# Nanobody edits at the surface of a Chloroflexota repeat protein

The target is a secreted repeat protein with a Y-X4-D motif from a Chloroflexota bacterium; the sequence used may be one domain of it. Its site combines a hydrophobic N-terminal strand with a loop rich in glycine and other small residues.

Target sequence: MGTLLVAASNGHTLYTFNSDTLGVSNCKSGCSSTWPPLSVPAGVTPSGGAGVTGPLGTITRDDGSLQVTYKGLPLYFFHGDSKPGDTNGNYTGWKLVKP

Starting nanobody (VHH) sequence: QVQLQESGGGLVQPGGSLRLSCSASGSSSRIYLMGWYRQALGKQRELVANIFDDGRAYYIDSVKGRFTISRDNAKNMVYLQMNSLKPEDTAVYFCNALPLIYIPGPDGGGYWGQGTQVTVSS

A model of the two together, with the target as the first chain:
């Protein structure tokens, strides 16, 4: 499995979408229902714990919400993950987020 | 990285009050979740209270109505006002800071302070 990043909001595993580019989410509407974006409130800069050494940032989605990025790539959850430690979103086209 | 420094512990009589403080240094960003845990002699560490970056607070049942957690987001400070103290509140109290994006660890993750002793005794 290796060392993986998780979000403190729910303890769940984070993923990136292979079709995304730096600063751009291509996971819209129906896609985002299955892979919900990791969001923060307006004016919040996301924080990283020990070992999270890559740059964190945000992008603004079409609905105005802010999605967290890591090393420029938008971060998502997977709807099928039900508890911390689940990695059920490991599908073709998606990657687990490592430090 | 982030260093936590606790203060405000001590000896107090039953019914008394103490105010704990914790400063978090080494982070320019607001820490997502900060809180207090306690560990009595011979027992496991337990959550006491947490406070999110938006000010929402959670308390365990045994302290509700007696303890108040608060934070200063600009300074990454967290406070625990402890009123109506009882002998069963005696423990080492630890500050914890959990950033939004983290790597899980055996201790649950995040950053921990060194602890401050609270003793409630006549």
């Amino acid at each position: 499995m290796g060392t993986l990043l998780v979000a403190a909001s729910n303890g769940h595993t984070l993923y990136t979408f292979n079709s995304d580019t730096l600063g751009v989410s291509n996971c819209k509407s129906g896609c985002s229902s299955t892979w919900p974006p990791l969001s923060v409130p307006a004016g919040v800069t996301p924080s990283g714990g020990a070992g999270v050494t890559g740059p964190l940032g945000t992008i603004t989605r079409d609905d105005g919400s802010l999605q967290v990025t890591y090393k420029g790539l938008p971060l998502y959850f997977f709807h099928g993950d039900s508890k911390p430690g689940d990695t059920n979103g490991n599908y073709t086209g998606w990657k687990l987020v490592k430090p | 990285q982030v260093q936590l420094q606790e203060s405000g512990g001590g000896l107090v009589q039953p019914g008394g009050s103490l105010r704990l403080s914790c400063s978090a240094s080494g982070s320019s960003s607001r820490i997502y979740l900060m809180g207090w845990y306690r560990q009595a002699l011979g027992k496991q560490r337990e959550l006491v209270a947490n406070i999110f970056d938006d000010g929402r607070a959670y308390y365990i049942d045994s302290v509700k109505g007696r303890f108040t957690i608060s934070r200063d987001n600009a300074k990454n400070m967290v406070y625990l006002q402890m009123n109506s103290l009882k002998p069963e509140d005696t423990a080492v109290y630890f500050c914890n800071a959990l950033p939004l994006i983290y790597i899980p660890g055996p201790d649950g993750g995040g950053y921990w302070g060194q602890g401050t002793q609270v003793t409630v005794s006549s």

Numbering is sequential along each chain and follows no antibody scheme. Initially, binder Leu100, Ile101 and Tyr102 in CDR3, the third binding loop, form backbone hydrogen bonds with target Val6, Ala8, Ser47 and Gly49. All structures and binding effects here are model predictions, not laboratory measurements. Each candidate edits the best binder so far, the incumbent, and is compared with it.

## The three binding loops

Candidate 1 makes Phe52→Trp and Asp54→Ser in CDR2, where neither original residue touches the target consistently. The pair is predicted to be advantageous and is carried forward. The new residues make no steady contact either, so the contacts do not explain the gain.

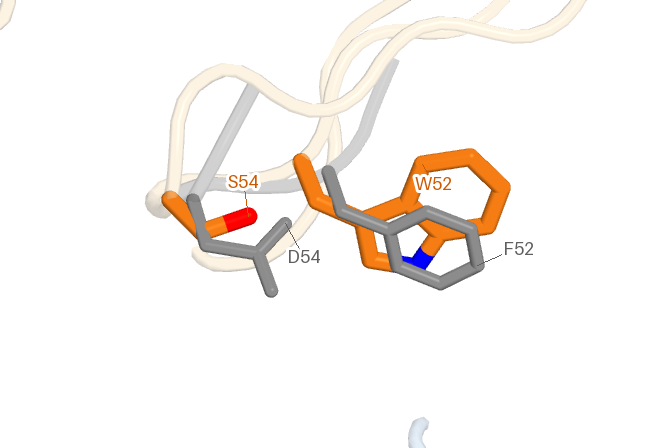
Phe52→Trp and Asp54→Ser, with old side chains gray and new ones orange; target residues, blue in close-ups, are too distant to appear here. Here and below, any dashes link polar atoms that lie close in one sampled model; the description keeps to bonds found in a majority of the models.

Candidate 2 combines Tyr32→Asn in CDR1 with Tyr102→Thr and Pro104→Arg in CDR3. Tyr32 touches target Ala8 and Ser9, Tyr102 lies along target Val6 to Ala8, and Pro104 meets target Val6. It scores above the incumbent and replaces it.

Asn32 hydrogen-bonds to target Thr45 and Ser47, while Thr102 keeps the backbone bond to target Val6. Arg104 bonds to the backbone of target Leu4 and Gly85, and binder Trp52 now reaches target Val40, Pro41 and Val44. Replacing proline frees a backbone NH, which plausibly extends the pairing with the target, although no edit can be credited alone.

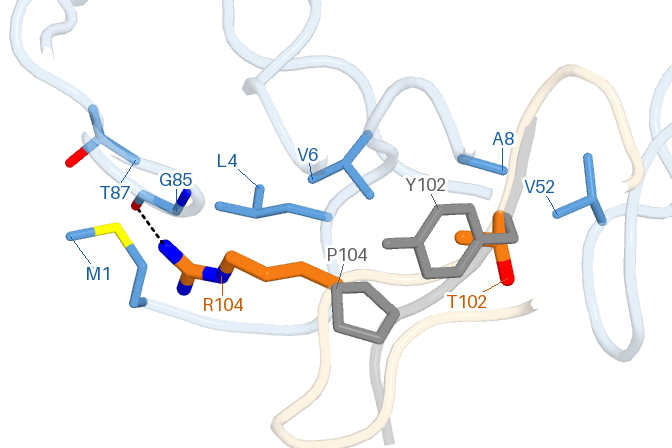
Tyr102→Thr and Pro104→Arg beside target Leu4, Val6, Ala8 and Gly85.

Candidate 3 makes Ser29→Trp in CDR1, where the serine by now has no steady contact. It comes out ahead in the prediction and becomes the incumbent. Trp29 rests against target Gly49, while binder Ile101 loses target Val52. Glycine leaves the backbone exposed, which probably suits a broad, flat ring.

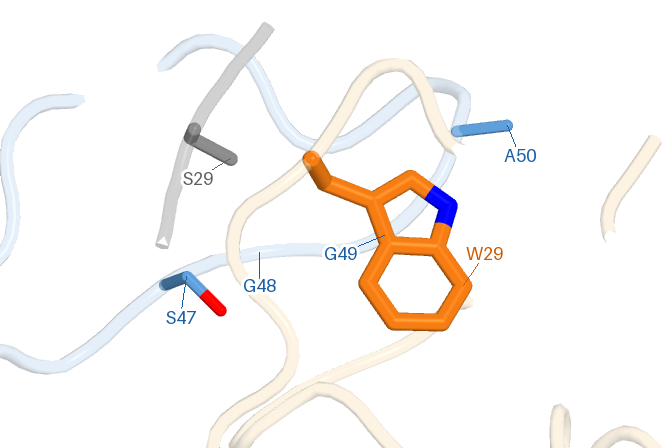
Ser29→Trp beside target Ser47, Gly48, Gly49 and Ala50.

Candidate 4 pairs Trp29→Arg with Asp53→Ser, replacing the ring on target Gly49 and a CDR2 aspartate that touches target Val44 and bonds to the Thr45 backbone. It is predicted to be strongly damaging and is dropped. Arg29 only grazes target Gly48 to Ala50, and Ser53 grazes target Val44 without the hydrogen bond. Either loss could be responsible.

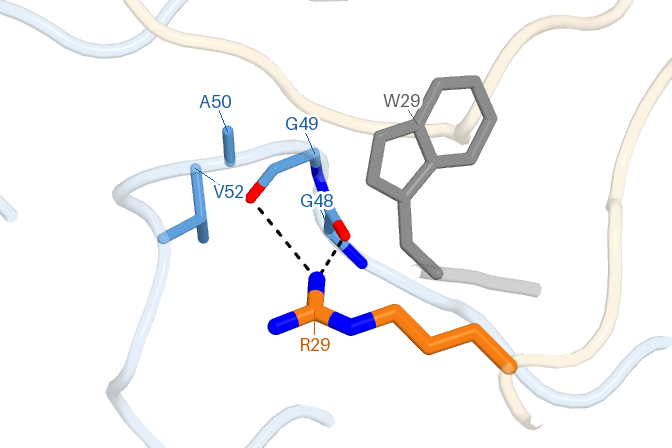
Trp29→Arg near target Gly48, Gly49, Ala50 and Val52.

## CDR3 along the N-terminal strand, and the flanking loops

Candidate 5 carries Asn32→Asp and Arg104→Tyr. Asn32 bonds to target Thr45 and Ser47, and Arg104 to target Leu4 and Gly85. It scores far below the incumbent. Asp32 retains only the bonds to target Ser47, and binder Asp53 also loses its bond to target Thr45. Tyr104 touches target Pro84 and Gly85 without bonding to them. Aspartate lacks asparagine's side-chain hydrogen-bond donor, which may be part of the cost.

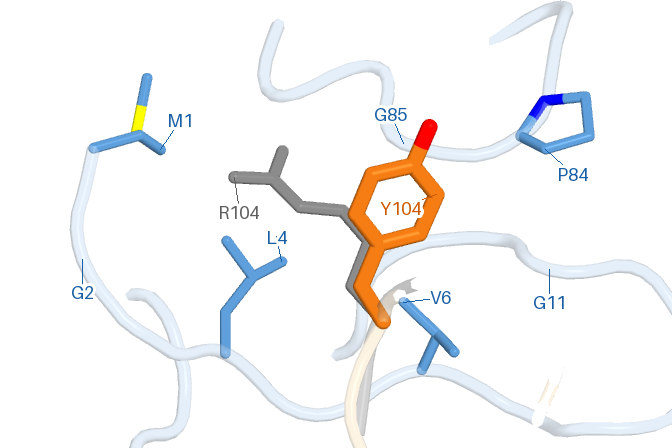
Arg104→Tyr among target Leu4, Val6, Pro84 and Gly85.

Candidate 6 joins Pro99→Asn to Arg104→Tyr. Binder Pro99 sits against target Ala8, Gly48 and Gly49, while Arg104 spans target Leu4, Val6 and Gly85. The combination is predicted to be highly deleterious. Asn99 gains a bond to target Ser47 but leaves Ala8, Tyr104 again lacks the bond to target Gly85, and binder Trp29 loses its contact. The added bond apparently cannot offset these losses.

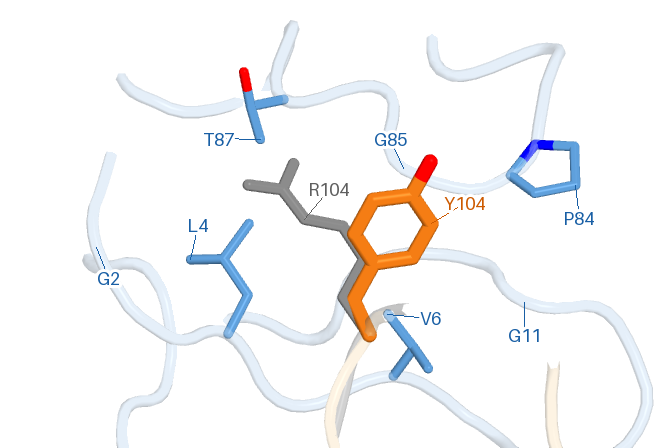
Arg104→Tyr with target Leu4, Val6, Pro84, Gly85 and Thr87.

Candidate 7 makes Trp52→Phe, Ser54→Asn and Thr102→Tyr. Trp52 covers target Val40, Pro41 and Val44, Ser54 touches target Gly43 and Val44, and Thr102 meets target Val6 and Ala8. It comes out far behind in the prediction. Asn54 bonds to the backbone of target Ala42 and Tyr102 lies along target Val6 to Ala8, but Phe52 misses target Val40 and binder Asp53 disengages. A looser CDR2 fit may explain the result.

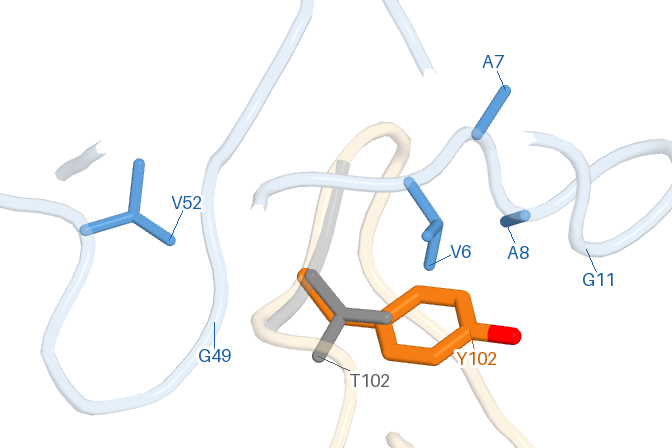
Thr102→Tyr beside target Val6, Ala7 and Ala8.

Candidate 8 changes only the residue lying on target Gly49, through Trp29→Thr. It scores below the incumbent. Thr29 merely brushes target Gly48. Since serine also scores below tryptophan here, a small side chain seems unable to cover this loop as the ring does.

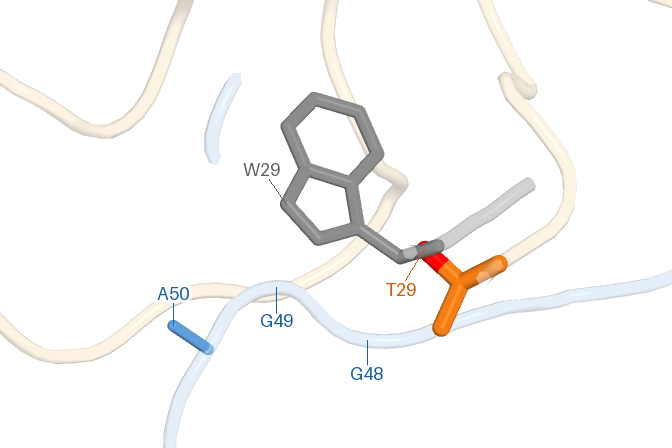
Trp29→Thr near target Gly48, Gly49 and Ala50.

Candidate 9 makes Ile103→Tyr in CDR3, where isoleucine contacts target Thr3, Gly51 and Pro99. The edit is predicted to be deleterious. Tyr103 keeps those partners and adds target Leu4, Leu5, Val52 and Lys98, but binder Ile101 shifts its contacts and Arg104 no longer nestles against target Leu4. The larger ring may gain its contacts by disturbing its neighbors.

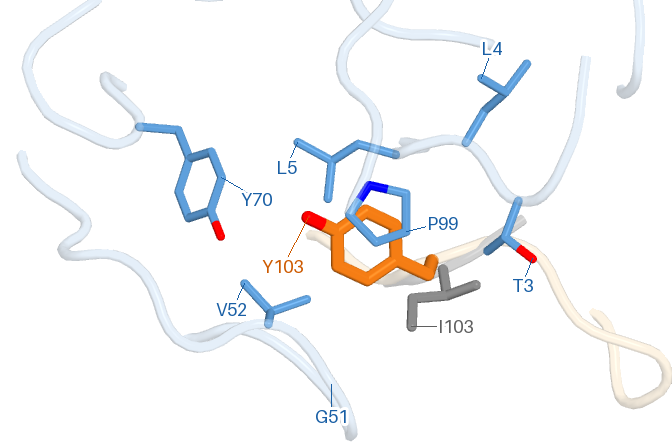
Ile103→Tyr among target Thr3, Leu4, Leu5, Gly51, Val52 and Pro99.

Candidate 10 combines Arg30→Ser in CDR1 with Trp52→Phe and Arg104→Pro. Arg30 contacts target Thr45 and Ser47, Trp52 covers the patch around target Val40, and Arg104 bonds to target Leu4 and Gly85. It falls far behind in the prediction. Ser30 keeps only the backbone bond to target Ser47, Phe52 misses target Val40, and Pro104 touches only target Val6. Proline's missing NH is a likely contributor.

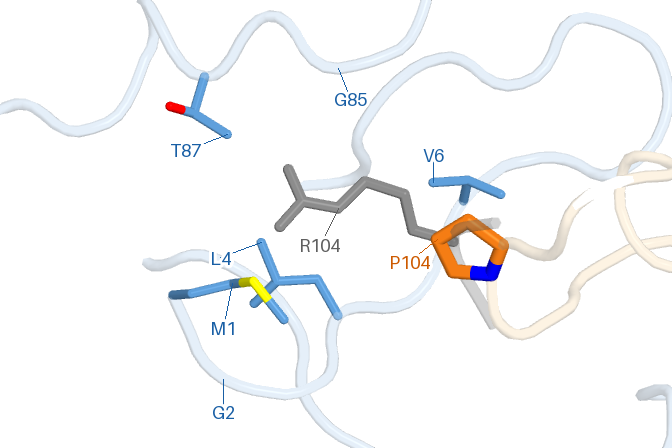
Arg104→Pro beside target Leu4, Val6 and Gly85.

Candidate 11 makes Asn32→Gln, Trp52→Ile and Arg104→Trp, at residues that engage target Thr45 to Ser47, the Val40 patch, and Leu4 and Gly85, respectively. The set is predicted to be severely damaging. Gln32 preserves the hydrogen bonds, but Ile52 misses target Val40, Trp104 lacks the bond to target Gly85, and binder Asp53 loses its contacts. These losses offer a plausible, shared explanation.

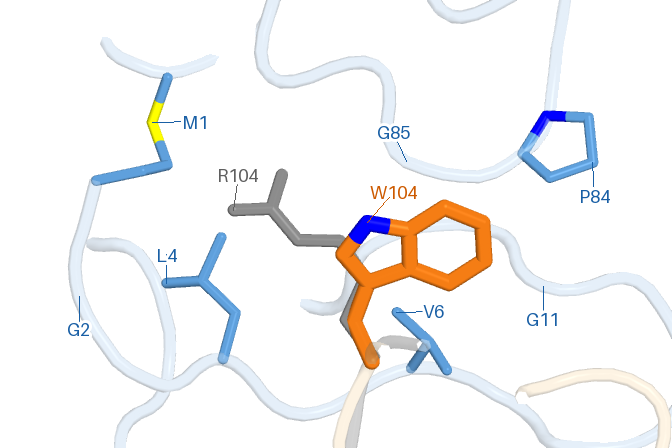
Arg104→Trp among target Leu4, Val6, Pro84 and Gly85.

## The center of the site and its rim

Candidate 12 carries Leu33→Phe, Asp53→Thr and Pro99→His. Leu33 in CDR1 skims target Ser9, Asp53 holds target Val44 and Thr45, and binder Pro99 touches target Ala8, Gly48 and Gly49. It scores far below the incumbent. Phe33 settles against target Ser9 and His99 bonds to target Ser47, yet Thr53 loses the bond to target Thr45 and binder Trp29 leaves target Gly49. The weakened flanking contacts probably outweigh the additions.

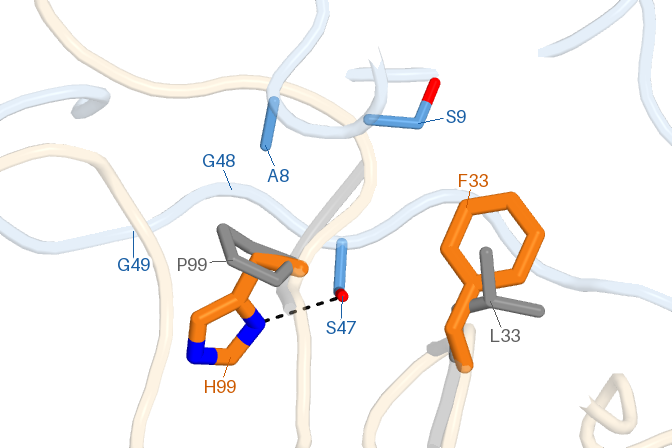
Pro99→His and Leu33→Phe with target Ala8, Ser9 and Ser47 to Gly49.

Candidate 13 makes Asp53→Ser, Leu98→Ile and Leu100→Ile. Asp53 bonds to target Thr45, Leu98 touches target Ala8 and Ser9, and Leu100 sits among target Val40, Pro46 and Val68. The predicted effect is strongly deleterious. Ile100 keeps its partners and adds target Leu38, but Ile98 loses target Ser9 and Ser53 lacks the hydrogen bond. Binder Trp29 and Trp52 also lose contact area. Both the missing aspartate and isoleucine's branching near the backbone could matter.

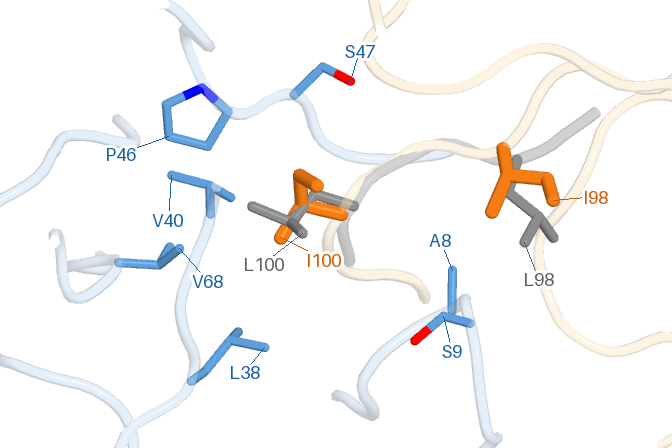
Leu100→Ile and Leu98→Ile among target Ala8, Ser9, Leu38, Val40, Pro46 and Val68.

Candidate 14 pairs Asn32→Tyr with Arg104→Thr, replacing the residues that bond to target Thr45 and Ser47 and to target Leu4 and Gly85. It comes out far behind in the prediction. Tyr32 trades its hydrogen bonds for contact with target Val40 and Val44, and binder Asp53 loses its bond to target Thr45. Thr104 holds target Leu4 but not Val6 or Gly85. Bulk at the first position and short reach at the second are possible causes.

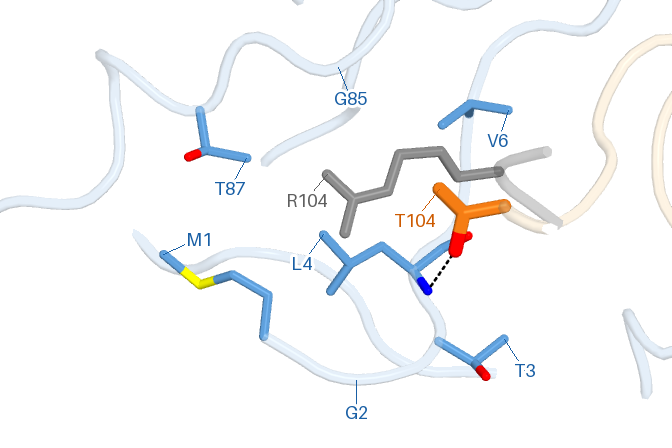
Arg104→Thr beside target Thr3, Leu4, Val6 and Gly85.

Candidate 15 makes Gly108→Asp in CDR3, where glycine only brushes target Ala8. The edit is predicted to be about neutral, and the incumbent stays. Asp108 touches target Val6, while binder Arg104 sits less closely against target Gly85, so the changes may cancel.

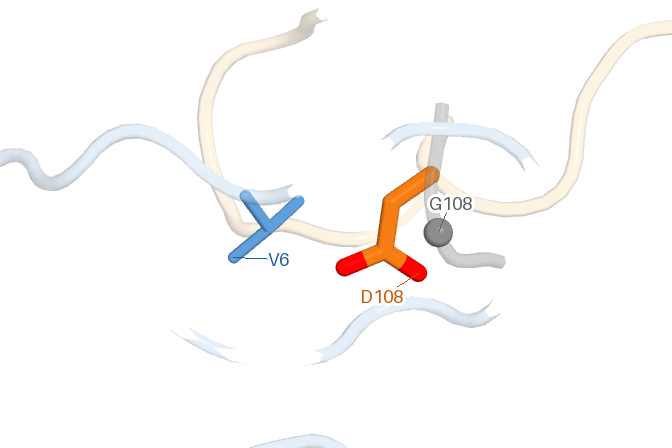
Gly108→Asp near target Val6.

Candidate 16 combines Pro99→Phe and Ile101→Leu. Binder Pro99 touches target Ala8, Gly48 and Gly49, and Ile101 reaches target Leu5, Leu14 and Leu38. It scores far below the incumbent. Phe99 exchanges target Ala8 for Ser47, and Leu101 keeps its backbone bonds but now meets target Leu14, Leu56 and Leu75. Both replacements are nonpolar, suggesting that shape matters at one or both positions.

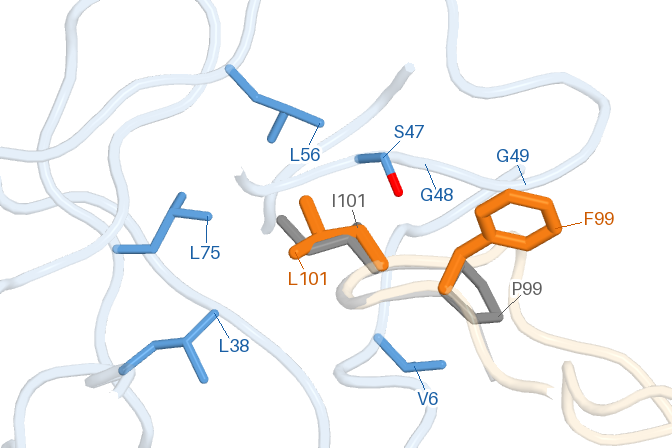
Ile101→Leu and Pro99→Phe with target Leu38, Ser47 to Gly49, Leu56 and Leu75.

Candidate 17 makes Leu100→Arg. The leucine pairs with the backbone of target Ala8 and Ser47 and lodges among target Val40, Pro46 and Val68. The edit is predicted to be severely damaging. The variant cannot be placed reliably on the target, so its contacts are unknown. A long, charged side chain probably does not suit this nonpolar pocket.

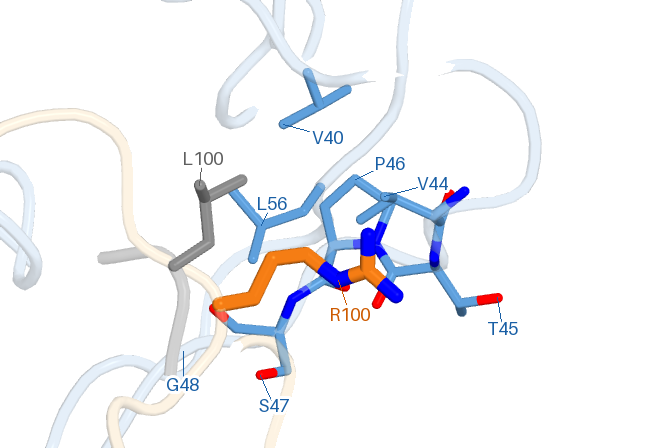
Leu100→Arg, overlaid on the incumbent's pose, near target Val40, Val44, Pro46 and Ser47.

## The whole interface

The best design is candidate 3, which carries Ser29→Trp, Tyr32→Asn, Phe52→Trp, Asp54→Ser, Tyr102→Thr and Pro104→Arg. It scores far above the starting nanobody, and its interface is predicted with confidence.

Final sequence: QVQLQESGGGLVQPGGSLRLSCSASGSSWRINLMGWYRQALGKQRELVANIWDSGRAYYIDSVKGRFTISRDNAKNMVYLQMNSLKPEDTAVYFCNALPLITIRGPDGGGYWGQGTQVTVSS

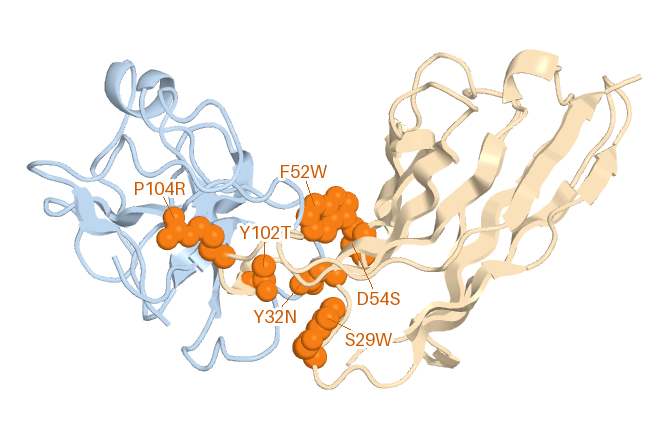
The final complex, with the target pale blue, the binder pale orange and side chains that differ from the start as orange spheres.

The predictions favor a CDR3 whose backbone pairs with both the target's N-terminal segment and its glycine-rich loop. Within it, binder Leu100 and Ile101 supply aliphatic side chains for nonpolar pockets, flanked by Leu98, a compact Pro99, Thr102 and Ile103. Binder position 104 appears to need a free backbone NH and a long hydrogen-bond donor, as arginine offers toward target Leu4 and Gly85.

Around this core, the predictions favor broad rings at binder positions 29 and 52, a small serine at 54, and short polar side chains, Asn32 and Asp53, that bond to the target backbone around Thr45. Among these preferences, only those at 29, 100 and 103 rest on single edits; the others are inferred from combinations.

The changes to avoid in the binder are a charged residue such as arginine at 100, a bulky ring at 103, a small residue at 29, and combinations that give up the hydrogen bonds to target Thr45 or Gly85. Added contacts are not favored when they displace these interactions.